# A helical minibinder against a primosomal protein N C-terminal domain-containing protein

The starting design is a 69-residue minibinder that lays its second and third helices across a primosomal protein N C-terminal domain-containing protein from unclassified Nitrosomonadales. Structures and binding outcomes alike are computed predictions, not measurements.

Target: MQAHDFEGWAASQLAERQMAGFPPFVYQAMLRAEGKQENEVYRFLNDARTAGIALQHQVEILGVVPAALPRRANHVRAQLLIQSEKRKDLQQFLRAWQPKLDALPAKKLRCSLDVDPLEF

Starting design: SERVYTRRELRRAAGETRRRMLRALRGPGARRRTERRYRHIRRYIRAGDTDSANRMLRRLKRALERAEQ

Predicted structure:
């Protein structure tokens, strides 16, 4: 029994993801940073990356890279992708990583952690 | 076991992997996800980060193997 079109659409999207081998085969989190000072954006992301590498190696921590729209309204935007084939490994990493991120200087930066990002 | 591509080779290998994925996949959602991953690989190639590009390409190739099964 179909409740309404939105639930049918959602079920179709989930089936495509499962059949195509994307989710749940790769779980991702994206650390994003934005600010007026390019060196501070990259310093933050590189420090976050170094802290993550020191924690464990059950996840893949990719390189820091500019965002798709790397400059907007006098701000620099960049990002750092974490990924794993196992959701539990990603979740355990993020729990350990969060306090390290909280300890990093982020003055005048906008930072966010986007779990299962829809945009890269 | 898995090949590590040079920067020059990465562009060709990523393009080939993308094309094969699009042939193997049926739904527009799966195609959009493939395009997103391909664009991200290209960003690493442009940045000169061949290690990250190789890591992402390996994941895409594993997904291709499953899609062609």
């Amino acid at each position: 029994m179909q409740a309404h079109d939105f639930e049918g659409w959602a079920a179709s999207q989930l089936a495509e993801r499962q059949m195509a081998g994307f989710p749940p085969f790769v779980y991702q989190a994206m650390l994003r940073a934005e600010g007026k000072q390019e060196n501070e954006v990259y310093r933050f992301l590189n420090d976050a990356r170094t802290a993550g590498i020191a924690l464990q190696h059950q996840v893949e921590i990719l390189g820091v890279v500019p965002a798709a729209l790397p400059r907007r309204a006098n701000h620099v935007r960049a990002q750092l992708l974490i990924q794993s084939e196992k959701r539990k490994d990603l979740q355990q990493f993020l729990r350990a990583w969060q306090p390290k991120l909280d300890a990093l200087p982020a003055k005048k930066l906008r930072c966010s952690l986007d779990v299962d990002p829809l945009e890269f | 076991s898995e090949r590590v591509y040079t920067r020059r080779e990465l562009r060709r290998a990523a393009g080939e992997t993308r094309r094969r994925m699009l042939r193997a996949l049926r739904g527009p959602g799966a195609r959009r996800r493939t395009e997103r991953r391909y664009r991200h690989i290209r960003r690493y190639i442009r940045a000169g980060d061949t290690d990250s590009a190789n890591r992402m390409l390996r994941r895409l190739k594993r997904a291709l193997e499953r899609a062609e099964q």

Residues belong to the binder unless marked as the target's. On helix 2, Arg33 and Arg37 rest on target Phe22, while His40 and Arg43 meet the target's terminal Phe120. Tyr44 and, from helix 3, Ser52 both hydrogen-bond to the backbone of target Gly63. Further along helix 3, Met56 covers target Leu62 and Leu81, and Arg55, Arg59 and Arg62 between them form salt bridges with target Glu60 and Glu85.

1. With Ala30Arg, the starting design is predicted to be matched as a binder. Ala30, on helix 2, only grazes target Ala20 and Phe22. Arginine is long enough to lie against the Phe22 ring, but that contact apparently adds little, and the start remains the current lead.

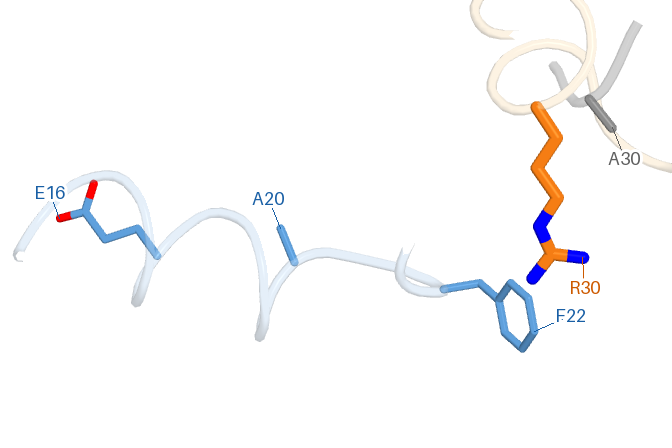
Ala30Arg with target Glu16, Ala20 and Phe22; in the close-ups the old side chain is gray, the new one orange and the target's residues blue. Each close-up shows one of several predicted models, with close polar atoms joined by dashes; a bond that most other predictions lack is treated as absent in the text.

2. Leu25Gln, Arg33Asn and Arg59Gly together have no appreciable predicted effect on binding. Loop residue 25 loosens its hold on target Ala20, and Asn33 leaves target Phe22 to brush Arg17. Gly59 gives up the packing on target Val26 and the salt bridges to Glu60 and Glu85. I infer that neither arginine contributes much on balance, and the lead stays.

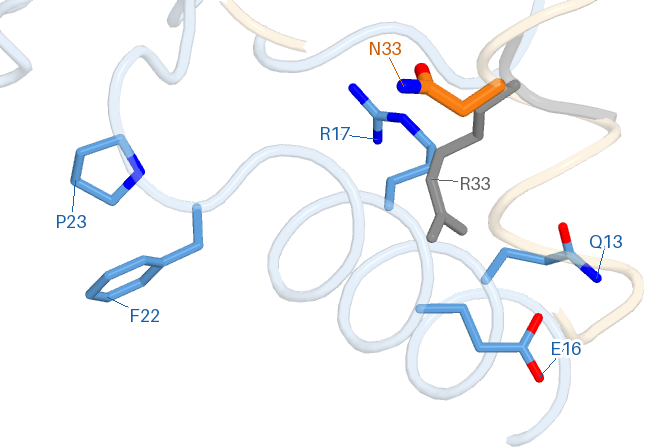
Arg33Asn with target Gln13, Glu16, Arg17, Phe22 and Pro23.

3. Swap in Arg43Ala, Ser52Asn and Ala63Gln, and the predicted binding is far weaker. The design finds no reliable placement, so only the old contacts can guide us. Alanine cannot reproduce Arg43's hydrogen bond to the backbone of target Phe120, and asparagine may fit poorly where Ser52 bonds to target Gly63. Ala63 merely skimmed target Gly21. The three effects cannot be separated.

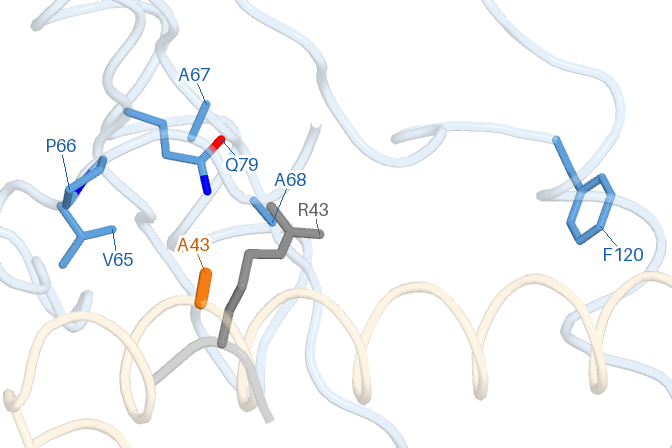
Arg43Ala with target Val65, Pro66, Ala67, Ala68, Gln79 and Phe120.

4. For predicted binding, Arg37Glu, Ser52Pro and Arg59Glu are very harmful. No convincing complex emerges, and each substitution is suspect. Glu37 replaces an arginine that lay on target Phe22, proline removes the hydroxyl near target Gly63 and may distort helix 3, and Glu59 puts negative charge where target Glu60 and Glu85 would be expected to repel it.

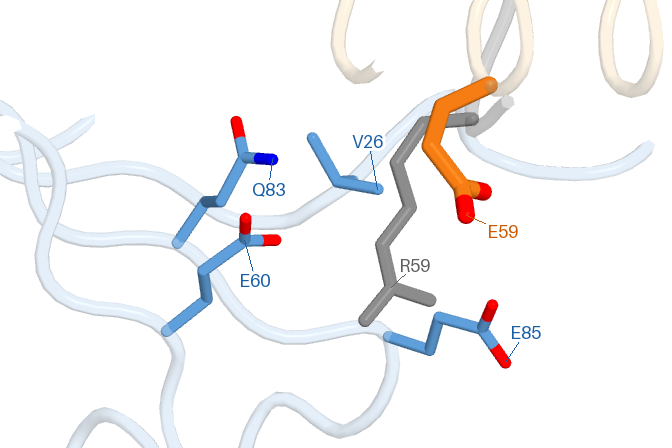
Arg59Glu with target Val26, Glu60, Gln83 and Glu85.

5. For Thr34Phe with Ser52Asn, the computed verdict is much worse. Again the binder has no dependable position on the target. Thr34 hardly reached target Phe22, whereas Ser52 made a backbone hydrogen bond. Suspicion falls on Asn52, shared with design 3, although the bulky phenylalanine on helix 2 could also interfere.

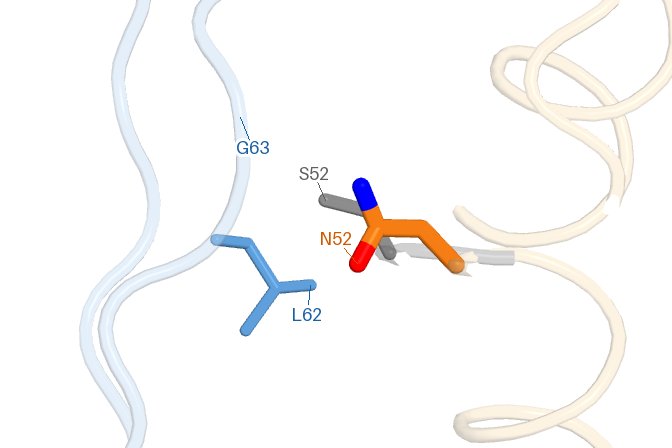
Ser52Asn with target Leu62 and Gly63.

6. Arg59Tyr is predicted to strengthen binding greatly. Arginine bridged target Glu60 and Glu85; tyrosine keeps the packing on target Val26 and Glu85, adds Phe25 and Gln83, and hydrogen-bonds to Glu85. A ring probably suits this partly hydrophobic patch better than a flexible, charged chain. Elsewhere Arg37 gains target Phe120, His40 gains target Leu81 and Ser52 gains target Leu62, suggesting that both helices seat better. This becomes the current lead.

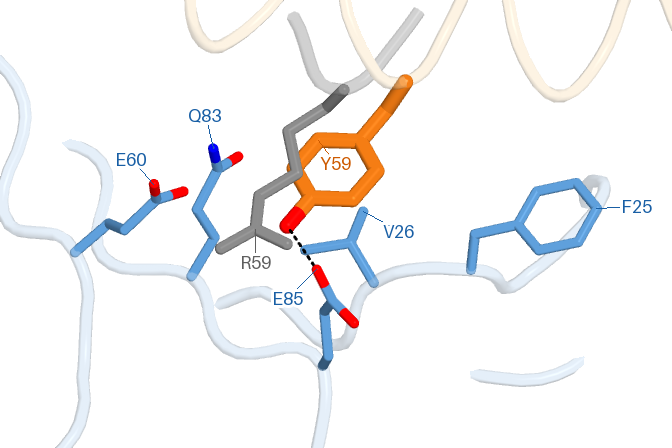
Arg59Tyr with target Phe25, Val26, Glu60, Gln83 and Glu85.

7. Against Ala30Tyr, Arg58His and Tyr59Val, the current lead is predicted to remain the better binder. Tyr30 makes new backbone hydrogen bonds to target Gln18 and Met19 and packs on Phe22. However, His58 loses the salt bridge to target Glu60, and Val59 retains only target Val26 of the tyrosine's partners. The losses on helix 3 seem to outweigh the gains on helix 2.

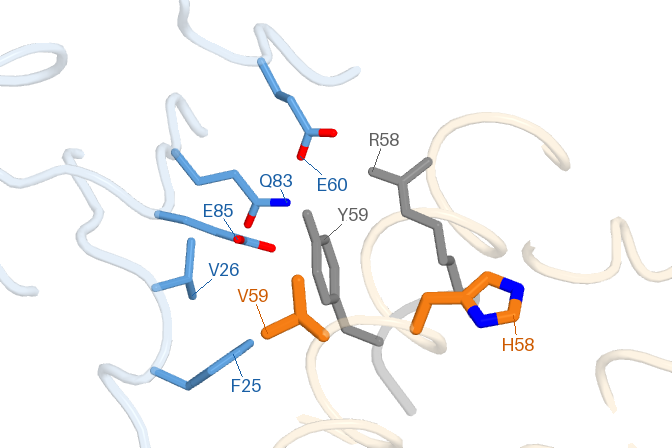
Tyr59Val and Arg58His with target Phe25, Val26, Glu60, Gln83 and Glu85.

8. The predicted effect of Arg33Ala with Ala63Lys is favorable. The binder shifts, and residue 33 trades target Phe22 for Met19. Where Ala63 touched target Pro23, lysine reaches the backbone of target Met19 and Phe22 with hydrogen bonds and packs on Phe22 and Pro24. Arg36 and Arg37 also pick up salt bridges to target Glu16. Shortening one side chain while lengthening the other may permit this new seating, and both are carried forward in the new lead.

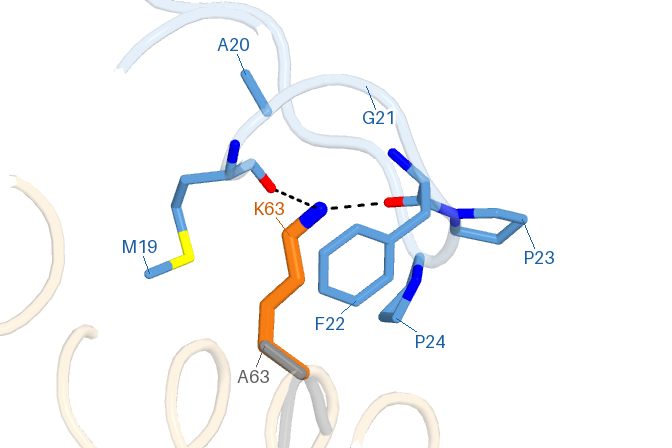
Ala63Lys with target Met19, Ala20, Gly21, Phe22, Pro23 and Pro24, the old binder laid onto the new pose.

9. Put in Leu25Phe, Asp49Ile and Ser52Val, and the modelled binder ends up far weaker. Its position is too uncertain to read new contacts from. Leu25 had packed on target Met19 and Phe22, and Asp49, in the loop before helix 3, only skirted target Gly63. Valine cannot supply Ser52's side-chain hydrogen bond, a plausible cause, though either loop substitution might contribute.

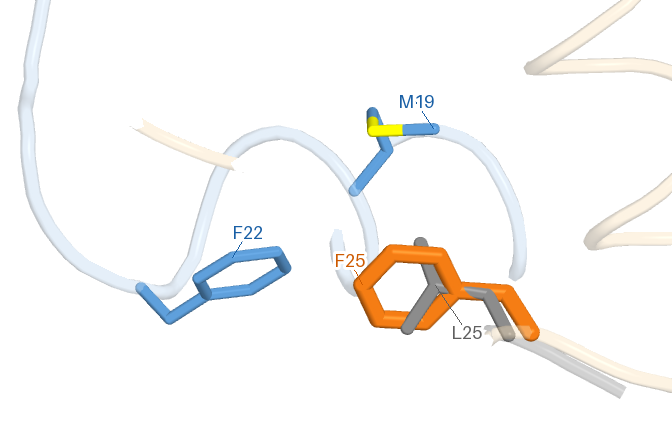
Leu25Phe with target Met19 and Phe22, the variant laid onto the earlier design's pose.

10. Arg32Asn, Arg37Leu and Ser52Ala do severe harm to predicted binding. No trustworthy complex is obtained. Arg32 was peripheral, near target Ala11, but leucine cannot keep Arg37's salt bridge to target Glu16. Alanine is too small to crowd target Leu62 and Gly63, so if position 52 is responsible, the missing hydroxyl is the likely reason.

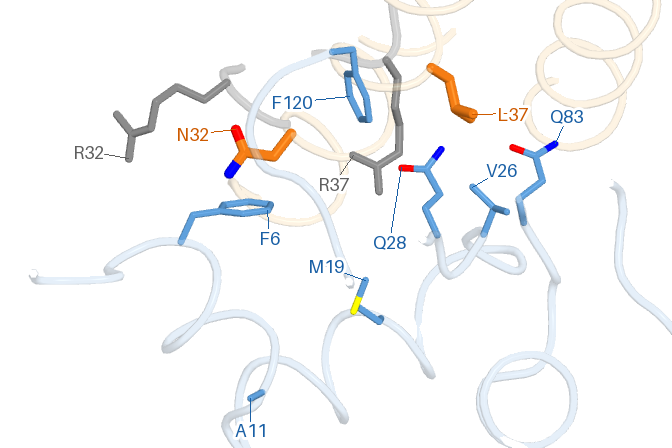
Arg37Leu and Arg32Asn with target Phe6, Ala11, Met19, Val26, Gln28, Gln83 and Phe120.

11. His40Tyr, Arg43Val and Arg66Met come out far worse in the prediction. Tyr40 still packs on target Phe120, and Met66 still covers target Phe22 and Pro23. The conspicuous change is at 43, where arginine hydrogen-bonded to the backbone of target Pro66 and Phe120 and lay along Ala67 and Ala68. Valine reaches only target Val65. Losing that link between the target's loop and its terminus is the likeliest explanation.

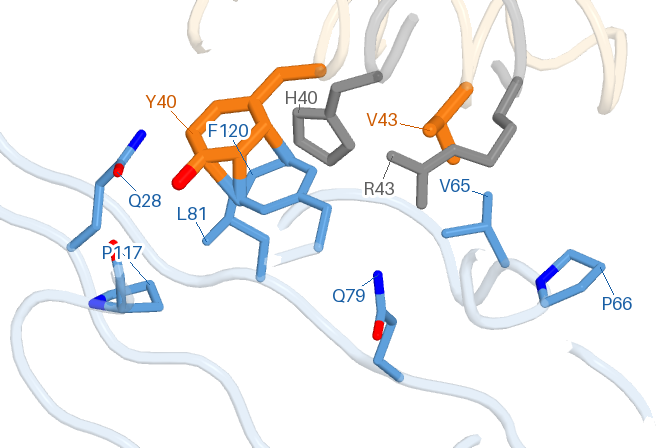
Arg43Val and His40Tyr with target Gln28, Val65, Pro66, Gln79, Leu81, Pro117 and Phe120.

12. Thr34Ile, Arg36Lys and Tyr59His leave predicted binding about as it is. Residue 34 stays marginal, beside target Met19. Lys36 preserves the links to target Glu16 and Leu118 and adds a salt bridge to Glu119, while Arg37 loses its bridge to target Glu16. In this lead Tyr59 packs only on target Val26; histidine keeps that, adds Glu85 and hydrogen-bonds to Glu60, so a smaller polar ring seems an adequate substitute. The lead is unchanged.

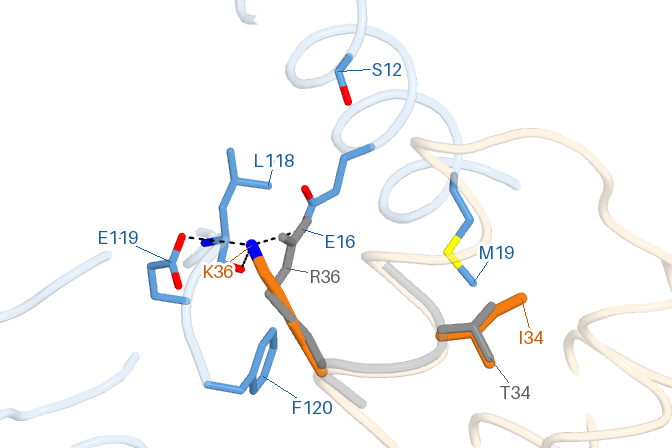
Arg36Lys and Thr34Ile with target Ser12, Glu16, Met19, Leu118, Glu119 and Phe120.

13. With Arg55Lys, the current lead is expected to be equalled and stays in place. Lysine loses the salt bridge to target Glu60 but packs against both that residue and target Leu62. The long aliphatic stem common to the two side chains may matter more than the ion pair.

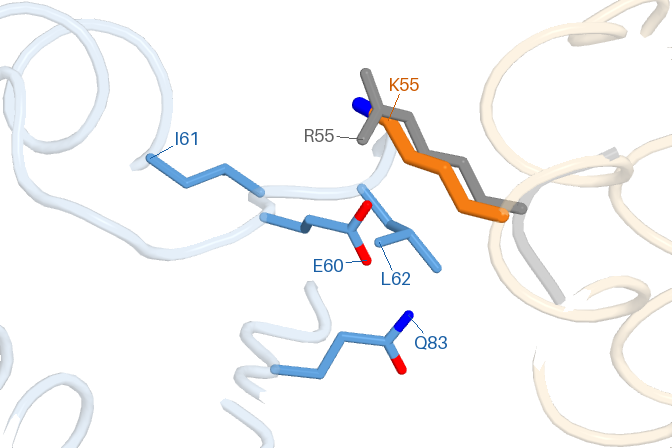
Arg55Lys with target Glu60, Ile61, Leu62 and Gln83.

14. Arg32Lys, Arg36Gln and Lys63Arg have a favorable effect on computed binding. Lys32, replacing a nearly idle arginine, forms a salt bridge with target Glu119. Gln36 leaves target Glu16 and Leu118 to hydrogen-bond to that same glutamate. Arg63 exchanges lysine's backbone hydrogen bonds for packing on target Met19 and Phe25. His40 also gains target Met30 and Val65, and Arg43 bonds to the backbone of target Ala67. A firmer grip around the target's terminus may explain the gain, but credit belongs to the set, which becomes the current lead.

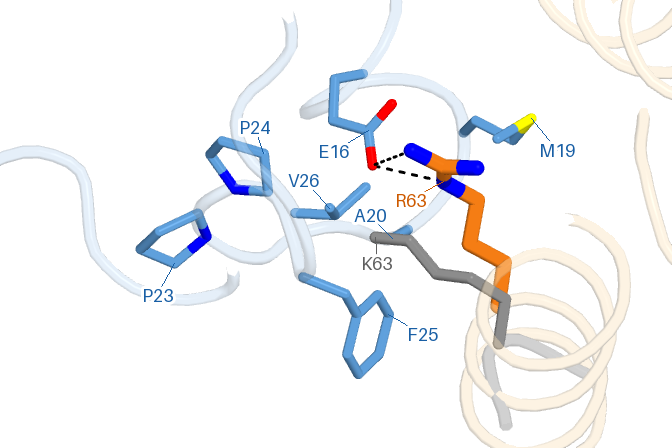
Lys63Arg with target Glu16, Met19, Ala20, Pro23, Pro24, Phe25 and Val26.

15. Bring in Tyr59Phe, Arg66Tyr and Ala67Phe, and the design is predicted to bind much like the current lead. Phe59 loses target Phe25 and the hydrogen bond to Glu85 but keeps its packing on Val26, Gln83 and Glu85, suggesting that the ring matters more than the hydroxyl. Tyr66 withdraws from target Phe22 and Phe25, and residue 67 makes no lasting contact in either form. None is kept.

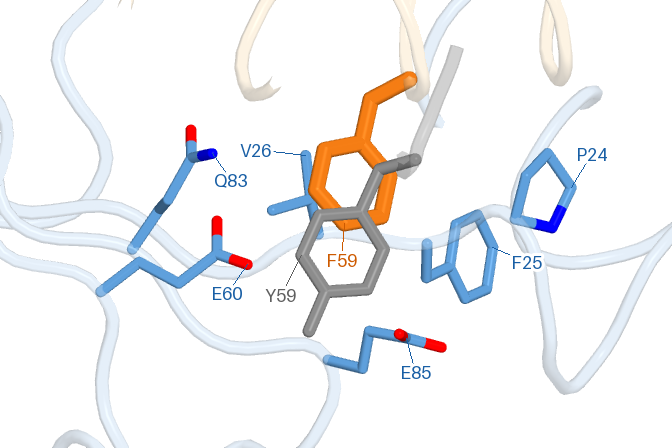
Tyr59Phe with target Pro24, Phe25, Val26, Glu60, Gln83 and Glu85.

16. In the prediction, Arg43Ile, Ser52Trp and Arg63Val are very damaging to binding. The binder adopts a different pose. Ile43 makes only glancing contacts in place of arginine's backbone hydrogen bonds, and Val63 falls short of target Met19 and Phe25. Trp52 packs on target Leu62, Leu81 and Gln83 and hydrogen-bonds to Gln83, but loses the bond to Gly63. Its new contacts apparently cannot compensate for what is lost.

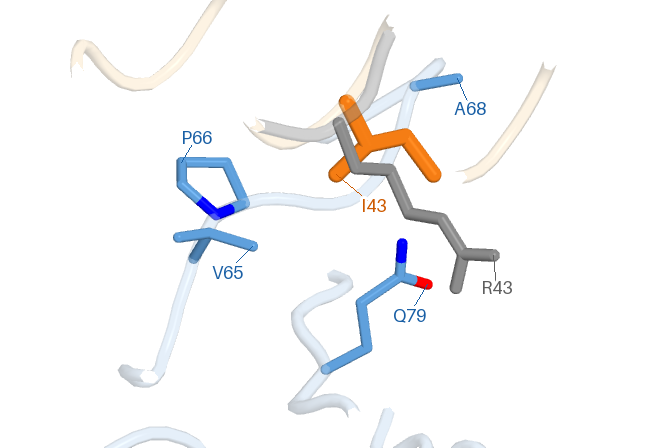
Arg43Ile with target Val65, Pro66, Ala68 and Gln79, the old binder laid onto the new pose.

17. For Met21Glu, Leu25Gln and Arg55Lys, the predicted call is worse. Glu21, on helix 1, newly touches target Phe22, and residue 25 moves there from target Met19. Lys55 again drops the salt bridge to target Glu60, while Tyr59 loses target Phe25 and its hydrogen bond to Glu85. Gln25 and Lys55 each appeared earlier in neutral designs, so Glu21 or the combination may be responsible; the contacts do not settle it.

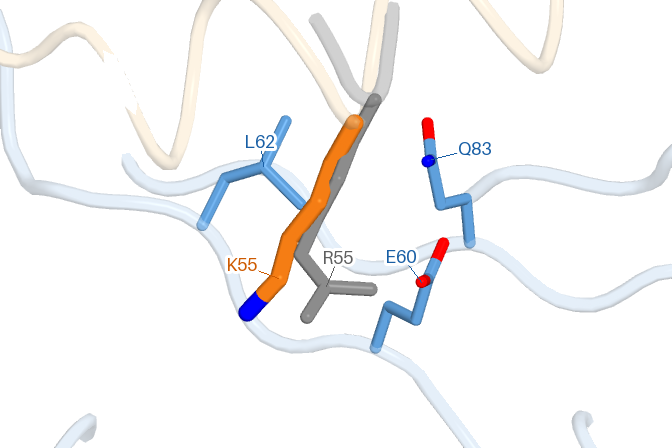
Arg55Lys with target Glu60, Leu62 and Gln83.

18. Arg63Tyr leaves modelled binding essentially unchanged. Arginine packed on target Met19 and Phe25, and tyrosine packs on target Phe22 and Phe25. One large side chain seems to cover this hydrophobic patch as well as another, without needing a positive charge. The lead keeps its arginine.

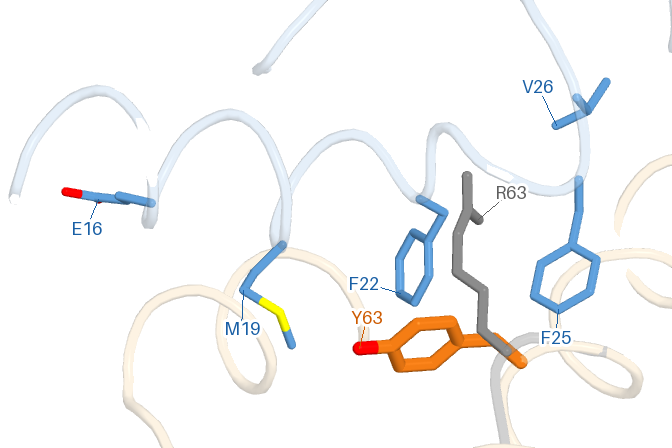
Arg63Tyr with target Glu16, Met19, Phe22, Phe25 and Val26.

The best design overall is design 14, which differs from the start by Arg32Lys, Arg33Ala, Arg36Gln, Arg59Tyr and Ala63Arg. It is predicted to bind far better than the starting design, and its interface is modelled with confidence.

Final design: SERVYTRRELRRAAGETRRRMLRALRGPGARKATEQRYRHIRRYIRAGDTDSANRMLRYLKRRLERAEQ

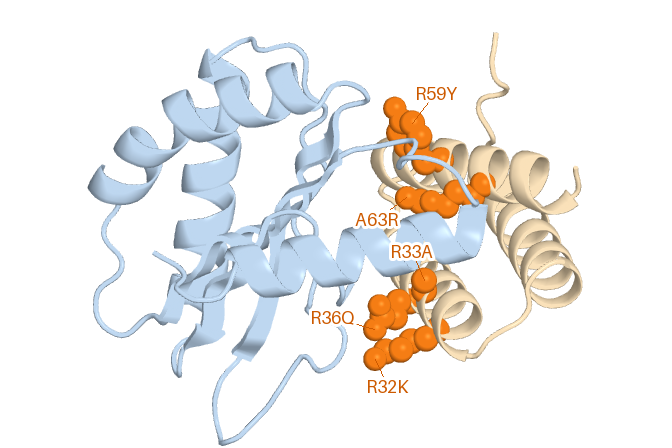
The whole final complex, with the target pale blue, the binder pale orange and the side chains that differ from the start as orange spheres.

The predictions favor a binder that hydrogen-bonds to the target's exposed loop backbone and covers the hydrophobic surface beside it. They favor serine at 52, against target Gly63, and arginine at 43, reaching target Pro66, Ala67 and Phe120. Every design replacing either fares far worse, although neither is ever changed alone. Between them, His40, Tyr44 and Met56 cover target Met30, Leu62, Val65, Leu81 and Phe120; the last two binder positions are untested.

The clearest single preference is a ring at 59, over target Val26 and Glu85. Tyrosine gives the large predicted gain, and histidine and phenylalanine hold up in combinations. The predictions also favor a large side chain at 63, arginine or tyrosine, against target Phe25, and lysine at 32 with glutamine at 36 facing target Glu119, in a design with alanine at 33. Position 55 accepts arginine or lysine over target Glu60 and Leu62. What they suggest avoiding is short hydrophobic residues at 43, any replacement of Ser52 and, more tentatively, valine or an acid at 59 and the loss of Arg37.